The target is an antibiotic biosynthesis monooxygenase from Chloroflexota.

Target sequence: MLDRHVRVVARIIAQPDAIDEVRSVLIDLIEPTRQESGCVAYEVLQADDRPAQFVVLEIWATRTDFQQHMESDHFNRAADRLAKVVAETPSILSYTDIS

Starting minibinder sequence: SSSDAEKNKVFKLAVAVIVALENEEDPFTDADVELLEEILEKLQEMLEEAEADEGPENNSLFIQVLISRVRRLLRRYQQ

Here is the predicted structure of the unmutated complex.
């Protein structure tokens, strides 16, 4: 009965000449995000053979916690920085664990 | 695809306008408000497309964040 976590996958694709900047933006997000009380897990991944592609794996205690994260200054500052350097609009999808 | 390129163009424009006006210390002009309303309309169209194309609202979450920021700016003008 306790495991009503919200799982989130974000996909970010950097412009080829901005991979380092996207990596820096996503790394800067890690610590402020992990300090949010509703953040259960927050991991940033870079694809091995496609270095412009990043995935963020997230677990939030409640949907409200996830919504508050998306309203945070650190999320919005990251979105502002990413807009200049991504090849396409970032995708953010939430999932229900059905296992 | 051309649809993805257009969405990215709207995204970049919206962020540029939002950032500029969030940092503005002077009162918003009527032109600022008209620009915000135009951006809001474009974001709402983009949201409708995202919901129609994929079915699930999940792809719409990022667009909804931008809409919320535009609405906060518009509320500041009306104050």

Every structure and binding outcome here is predicted rather than measured.

Problem: The parent sequence, meaning the best design so far, has K12 in its first helix, hydrogen-bonded to the backbone of target A83. Is it correct that K12A is predicted to outperform it?

Solution: Incorrect; it is predicted to underperform badly. No reliable bound arrangement emerges, probably because alanine's side chain can neither reach that backbone nor donate a hydrogen bond.

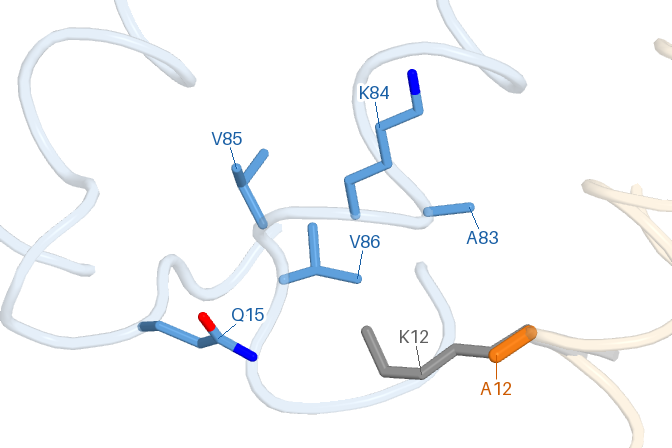
K12A laid onto the parent's pose, with the old side chain gray, the new one orange and target residues, including A83 and K84, blue. Dashes in these pictures mark polar contacts in a single prediction; the text counts only contacts that most of the models share.

Problem: In the binder's third helix, F62 contacts target F75, A79, T89, P90 and I92, while V65 contacts target M70 and F75. Is F62Y+V65A a stronger or weaker predicted binder than the parent?

Solution: A much weaker one, with no dependable pose. Adding a hydroxyl to this largely hydrophobic patch or shrinking the valine could each be responsible.

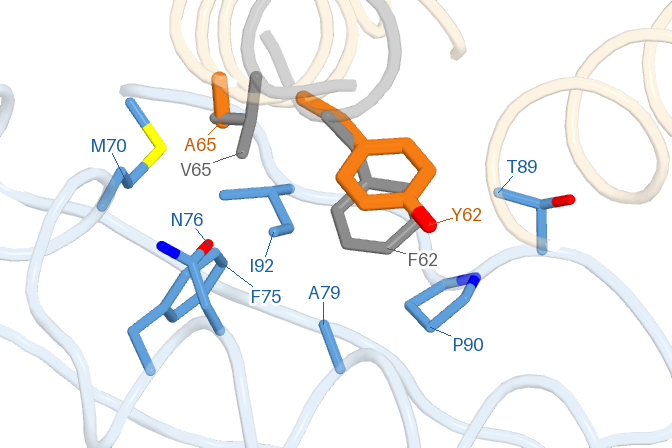
F62Y+V65A with target M70, F75, P90 and I92.

Problem: Binder R69, in the third helix, hydrogen-bonds to target N76 and forms a salt bridge with target D80, despite the like-charged R77 nearby. Would R69S change predicted binding?

Solution: Yes, it becomes far weaker, and the binder's placement is uncertain. Short, neutral serine presumably cannot replace arginine's reach and charge.

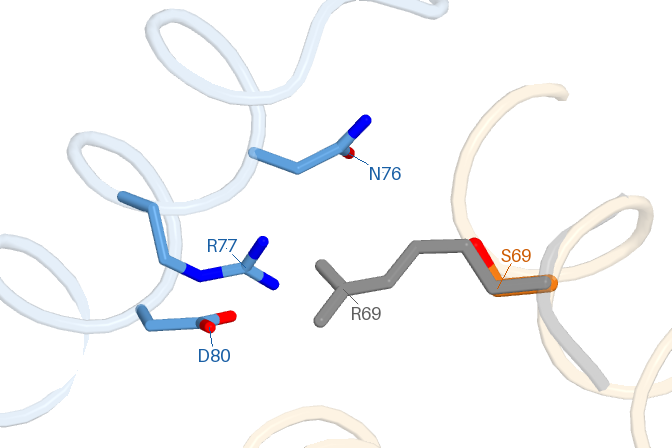
R69S laid onto the parent's pose, with target N76, R77 and D80.

Problem: Binder V15, in the first helix, rests against target D80 and A83. Is V15T a predicted gain or loss for binding?

Solution: Seemingly a large loss, leaving no trustworthy pose. Threonine has nearly valine's shape, so the likely cost is putting a hydroxyl where a methyl was sheltered.

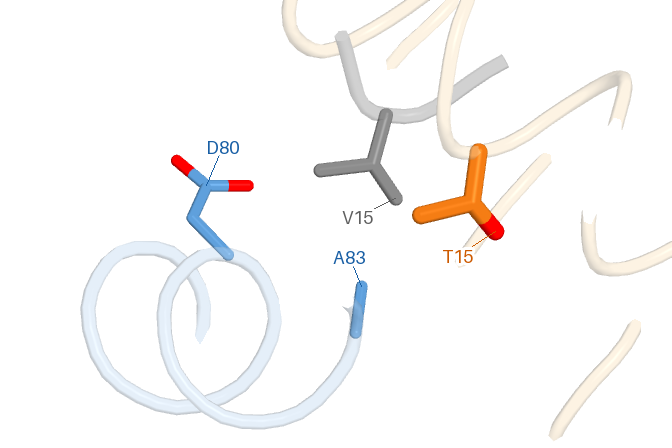
V15T with target D80 and A83.

Problem: Binder V19, in the first helix, touches target D80, and binder L61, in the third, touches target F66 and I92. Hypothetically, would V19S+L61P make predicted binding worse or better?

Solution: Worse, and the complex is not reliably modelled. Serine gives up nonpolar surface and proline can distort a helix, but their effects cannot be separated.

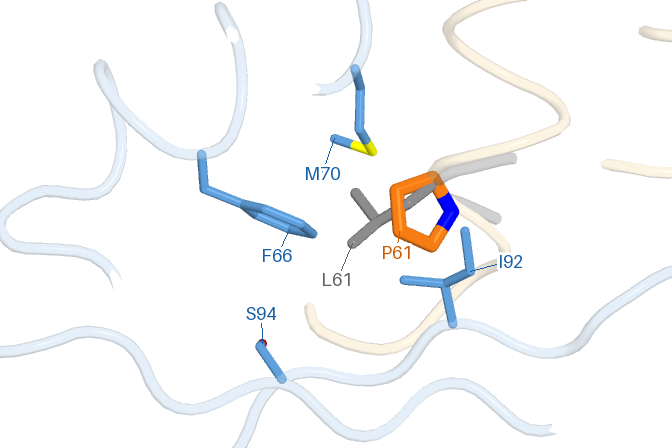
L61P with target F66, M70 and I92.

Problem: Binder N8, in the first helix, lies against target E88 and hydrogen-bonds to the backbone of A87 and T89. Binder K12 bonds to the target backbone at A83. Is predicted binding better after N8Y+K12H, or not?

Solution: No, it is far worse, with no clear docking position. Either ring might fit poorly against this stretch of backbone.

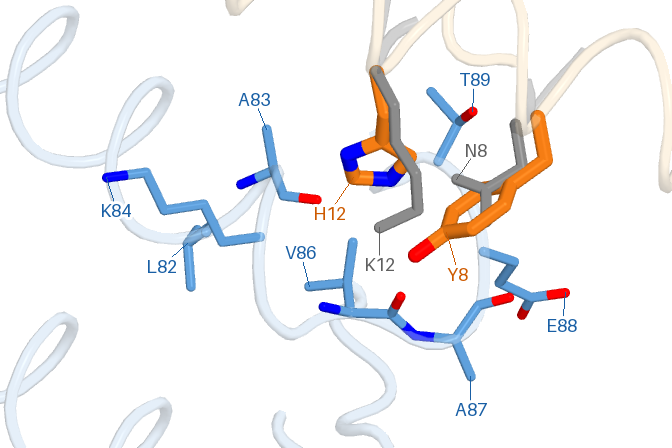
N8Y+K12H laid onto the parent's pose, with target A83, A87, E88 and T89.

Problem: Binder K7, in the first helix, only grazes target T89, while binder F62 sits in the patch around target F75 and P90. Is it correct that K7F+F62M is predicted to outperform the parent?

Solution: Incorrect; it is predicted to underperform. Without a dependable pose, the contacts cannot show which mutation is responsible.

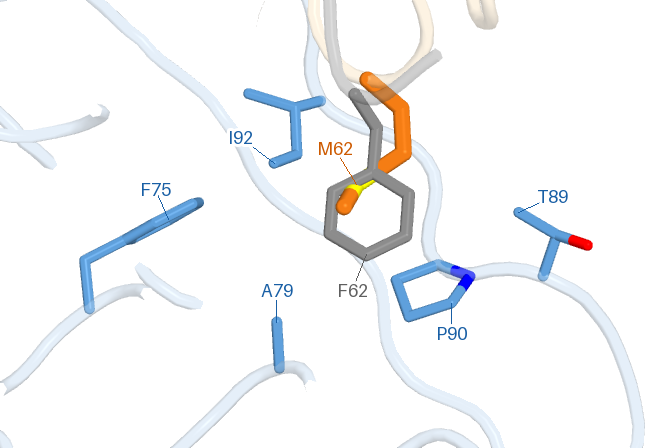
F62M with target F75, T89, P90 and I92.

Problem: Binder N8 hydrogen-bonds to the target loop around E88. Which better describes N8K in prediction, a stronger binder than the parent or a weaker one?

Solution: A far weaker one, whose position is unresolved. Although the acidic E88 is close, a long, charged side chain may sit poorly against this loop.

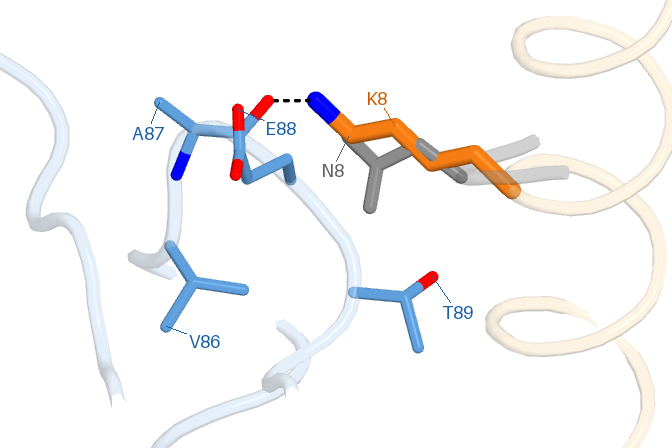
N8K with target V86, A87, E88 and T89.

Problem: Binder F62 contacts target F75, A79, T89, P90 and I92. Would F62M alone change predicted binding?

Solution: Yes, it becomes stronger, and this variant is the new parent. M62 touches target F75 and T89, and binder N59 now meets T89 too. Flexible methionine may let the helix settle better than a rigid ring does. The result also implicates K7F in the earlier pair's loss.

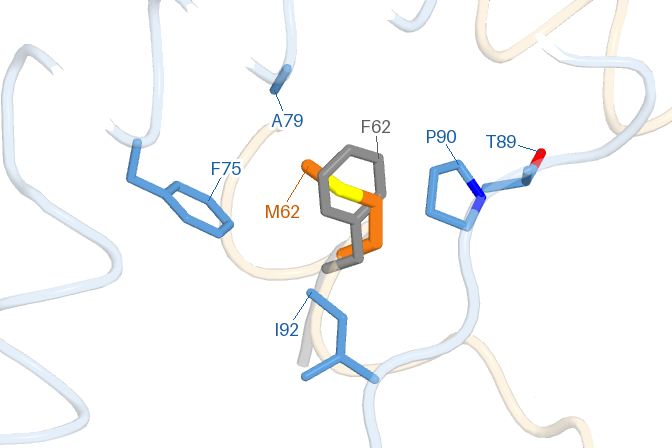
F62M with target F75, A79, T89, P90 and I92.

Problem: In this parent, binder N8 touches target E88 and hydrogen-bonds to the backbone of V86, A87 and T89. Is N8L a predicted gain or loss?

Solution: Seemingly a gain, and it is carried forward. L8 nestles against target A87 and E88 without those hydrogen bonds, and binder R69 loses its bond to target N76. Snug nonpolar contact apparently outweighs these losses, so lysine's trouble was probably its charge or shape.

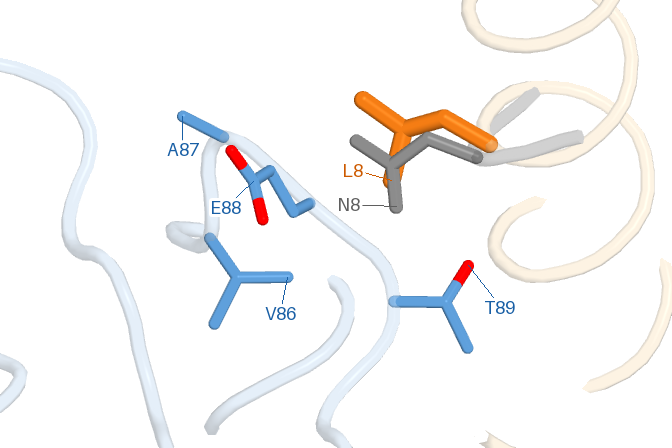
N8L with target V86, A87, E88 and T89.

Problem: Binder M62 now touches target F75 and P90. Hypothetically, would the reversal M62F make predicted binding worse or better?

Solution: Worse. Phenylalanine regains its wider contact with target F75, A79, T89, P90 and I92, yet methionine is again preferred. Fit seems to matter more here than the extent of contact.

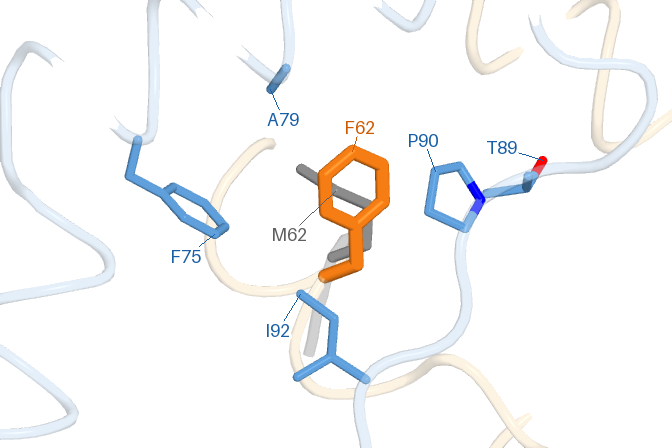
M62F with target F75, A79, T89, P90 and I92.

Problem: Binder K12 still hydrogen-bonds to the backbone of target A83. Is predicted binding better after K12Q, or not?

Solution: Not better; it is essentially unchanged, so the parent stays. Q12 makes the same bond. Taken with the alanine result, this suggests that the position needs a long hydrogen-bond donor, charged or otherwise.

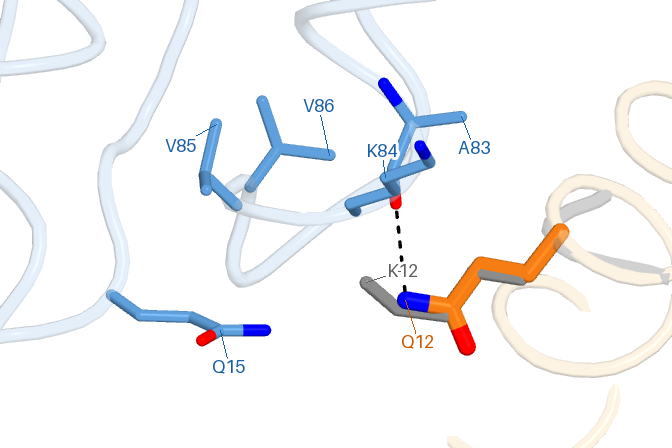
K12Q with target A83, K84 and V86.

Problem: Binder L61 lies against target F66 and I92. Is it correct that L61E is predicted to outperform the parent?

Solution: Incorrect; it is predicted to underperform. E61 keeps both contacts, reaches target M70 and forms a salt bridge with target R63. That bridge probably fails to repay the cost of stripping water from a carboxylate among hydrophobic residues.

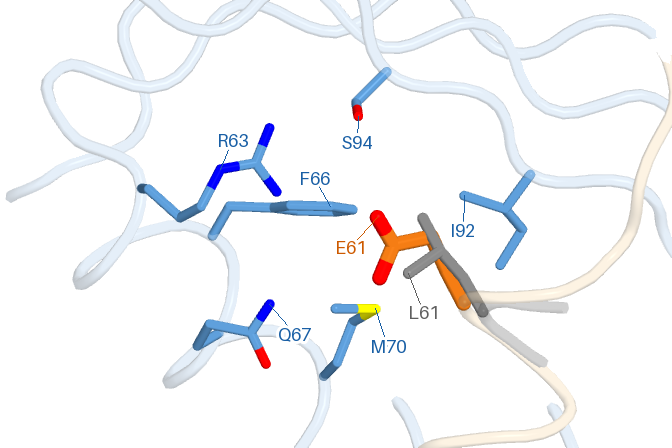
L61E with target R63, F66, M70 and I92.

Problem: Binder K12 bonds to the backbone of target A83, while binder Q64, in the third helix, has no lasting target contact. Is K12Q+Q64R a stronger or weaker predicted binder?

Solution: Neither; it is about equivalent and is not kept. Q12 preserves the bond, and R64 likewise finds no stable partner, which likely explains its lack of effect.

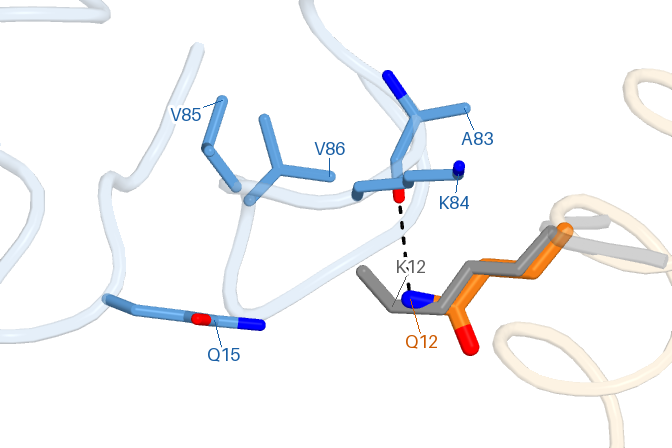
K12Q with target Q15, A83 and K84.

Problem: Binder E57, in the loop before the third helix, sits near the like-charged target E88. Binder N59, early in that helix, touches target T89. Would E57A+N59S change predicted binding?

Solution: Yes, it becomes stronger, and both mutations join the parent. A57 brushes target R11 and S91, S59 still touches T89, and binder N58 gains a backbone-to-backbone hydrogen bond with target I92. Less repulsion or a smaller side chain may let the loop approach the target's strand, but neither mutation can be credited alone.

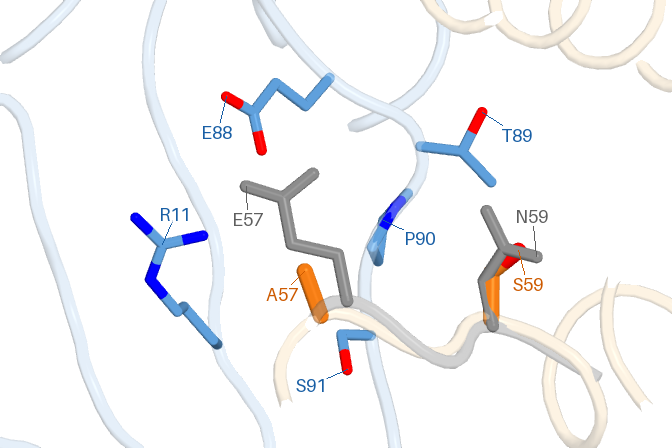
E57A+N59S with target R11, E88, T89 and S91.

Problem: In the updated parent, binder L61 still contacts target F66 and I92. Is L61E a predicted gain or loss here?

Solution: Seemingly a loss. E61 again bridges to target R63 and touches F66, M70 and I92, while binder R69 recovers its bond to target N76. However, binder N58 loses its backbone bond to I92, and binder S59 leaves T89. Accommodating the charge may shift the neighboring loop.

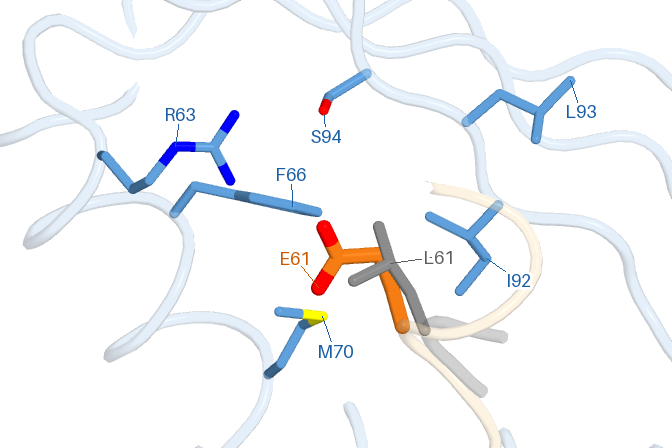
L61E with target R63, F66, M70 and I92.

Problem: Binder N58, in that loop, rests on target L93 and makes hydrogen bonds involving the backbone with target S91 and I92. Hypothetically, would N58L make predicted binding worse or better?

Solution: Far worse. L58 only skims target I92, L93 and S94. Binder K12 gains a bond to the backbone of target V86 and binder L61 reaches M70, but binder S59, L61 and M62 lose target T89, I92 and F75, respectively. Asparagine probably supports a loop shape that seats the whole third helix.

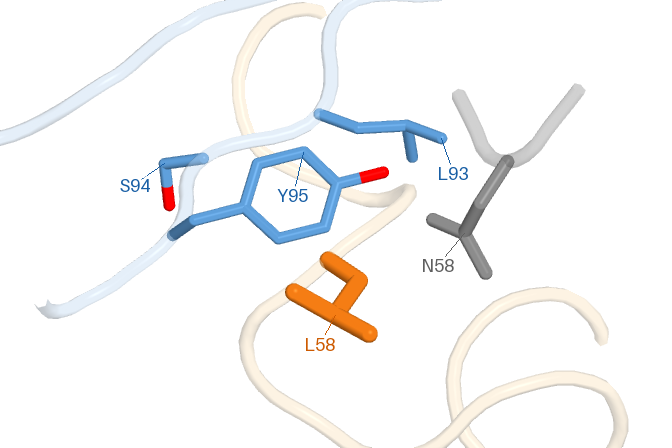
N58L, with the old binder laid onto the new pose, beside target L93, S94 and Y95.

Problem: Binder K12 bonds to the backbone of target A83, and binder L61 touches target F66 and I92. Is predicted binding better after K12Q+L61E, or not?

Solution: No, it is worse. Q12 keeps its bond, E61 again pairs with target R63, and binder R69 bonds to target N76, but binder N58 loses its hold on target S91, I92 and L93. L61E is the likely cause, since it also lowers predicted binding on its own.

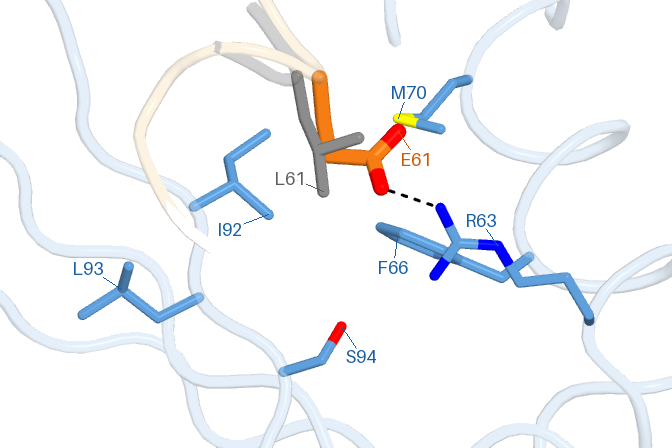
L61E with target R63, F66, I92 and L93.

Problem: Binder K12 donates a hydrogen bond to the backbone of target A83. Is it correct that K12Q alone is predicted to outperform the current parent?

Solution: Incorrect; predicted performance is on par, and the parent stays. Q12 retains the bond, again suggesting that the charge is dispensable.

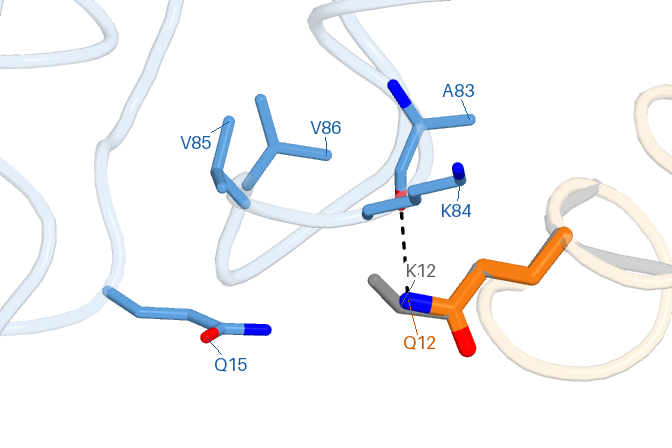
K12Q with target A83, K84, V85 and V86.

The best design overall carries N8L+E57A+N59S+F62M. It has a confidently modelled interface and is predicted to bind far better than the starting design.

Final sequence: SSSDAEKLKVFKLAVAVIVALENEEDPFTDADVELLEEILEKLQEMLEEAEADEGPANSSLMIQVLISRVRRLLRRYQQ

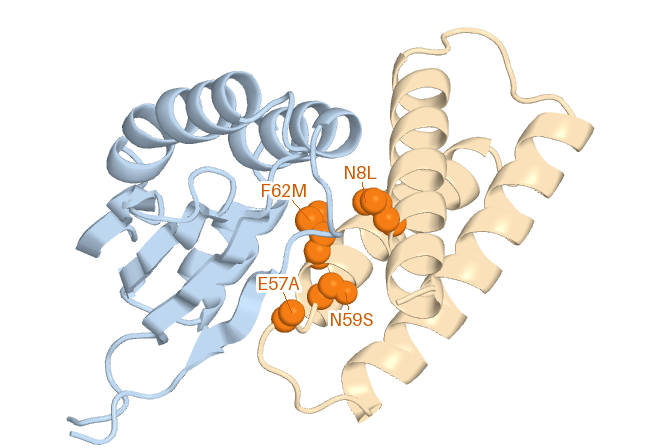
The final complex, with the target pale blue, the binder pale orange and side chains that differ from the start as orange spheres.

Along the binder's first helix, the predictions favor leucine at 8 against target A87 and E88, a long donor such as lysine or glutamine at 12 for the backbone of A83, and nonpolar valine at 15. Binder F11, against target A83, T89 and P90, and binder E22, paired with target R77, also contribute contacts but are untested.

In the third helix, they favor leucine at 61 and methionine at 62 which, alongside V65, cover the hydrophobic patch of target F66, M70, F75, P90 and I92, with arginine at 69 reaching target D80. Just before them, they favor asparagine at 58 against the target strand from S91 to L93, flanked by the small, uncharged pair A57 and S59.

The predictions disfavor lysine at binder position 8, alanine at 12, threonine at 15, leucine at 58 and serine at 69. They also weigh against glutamate at 61 despite its salt bridge, and phenylalanine at 62 despite its broad contact.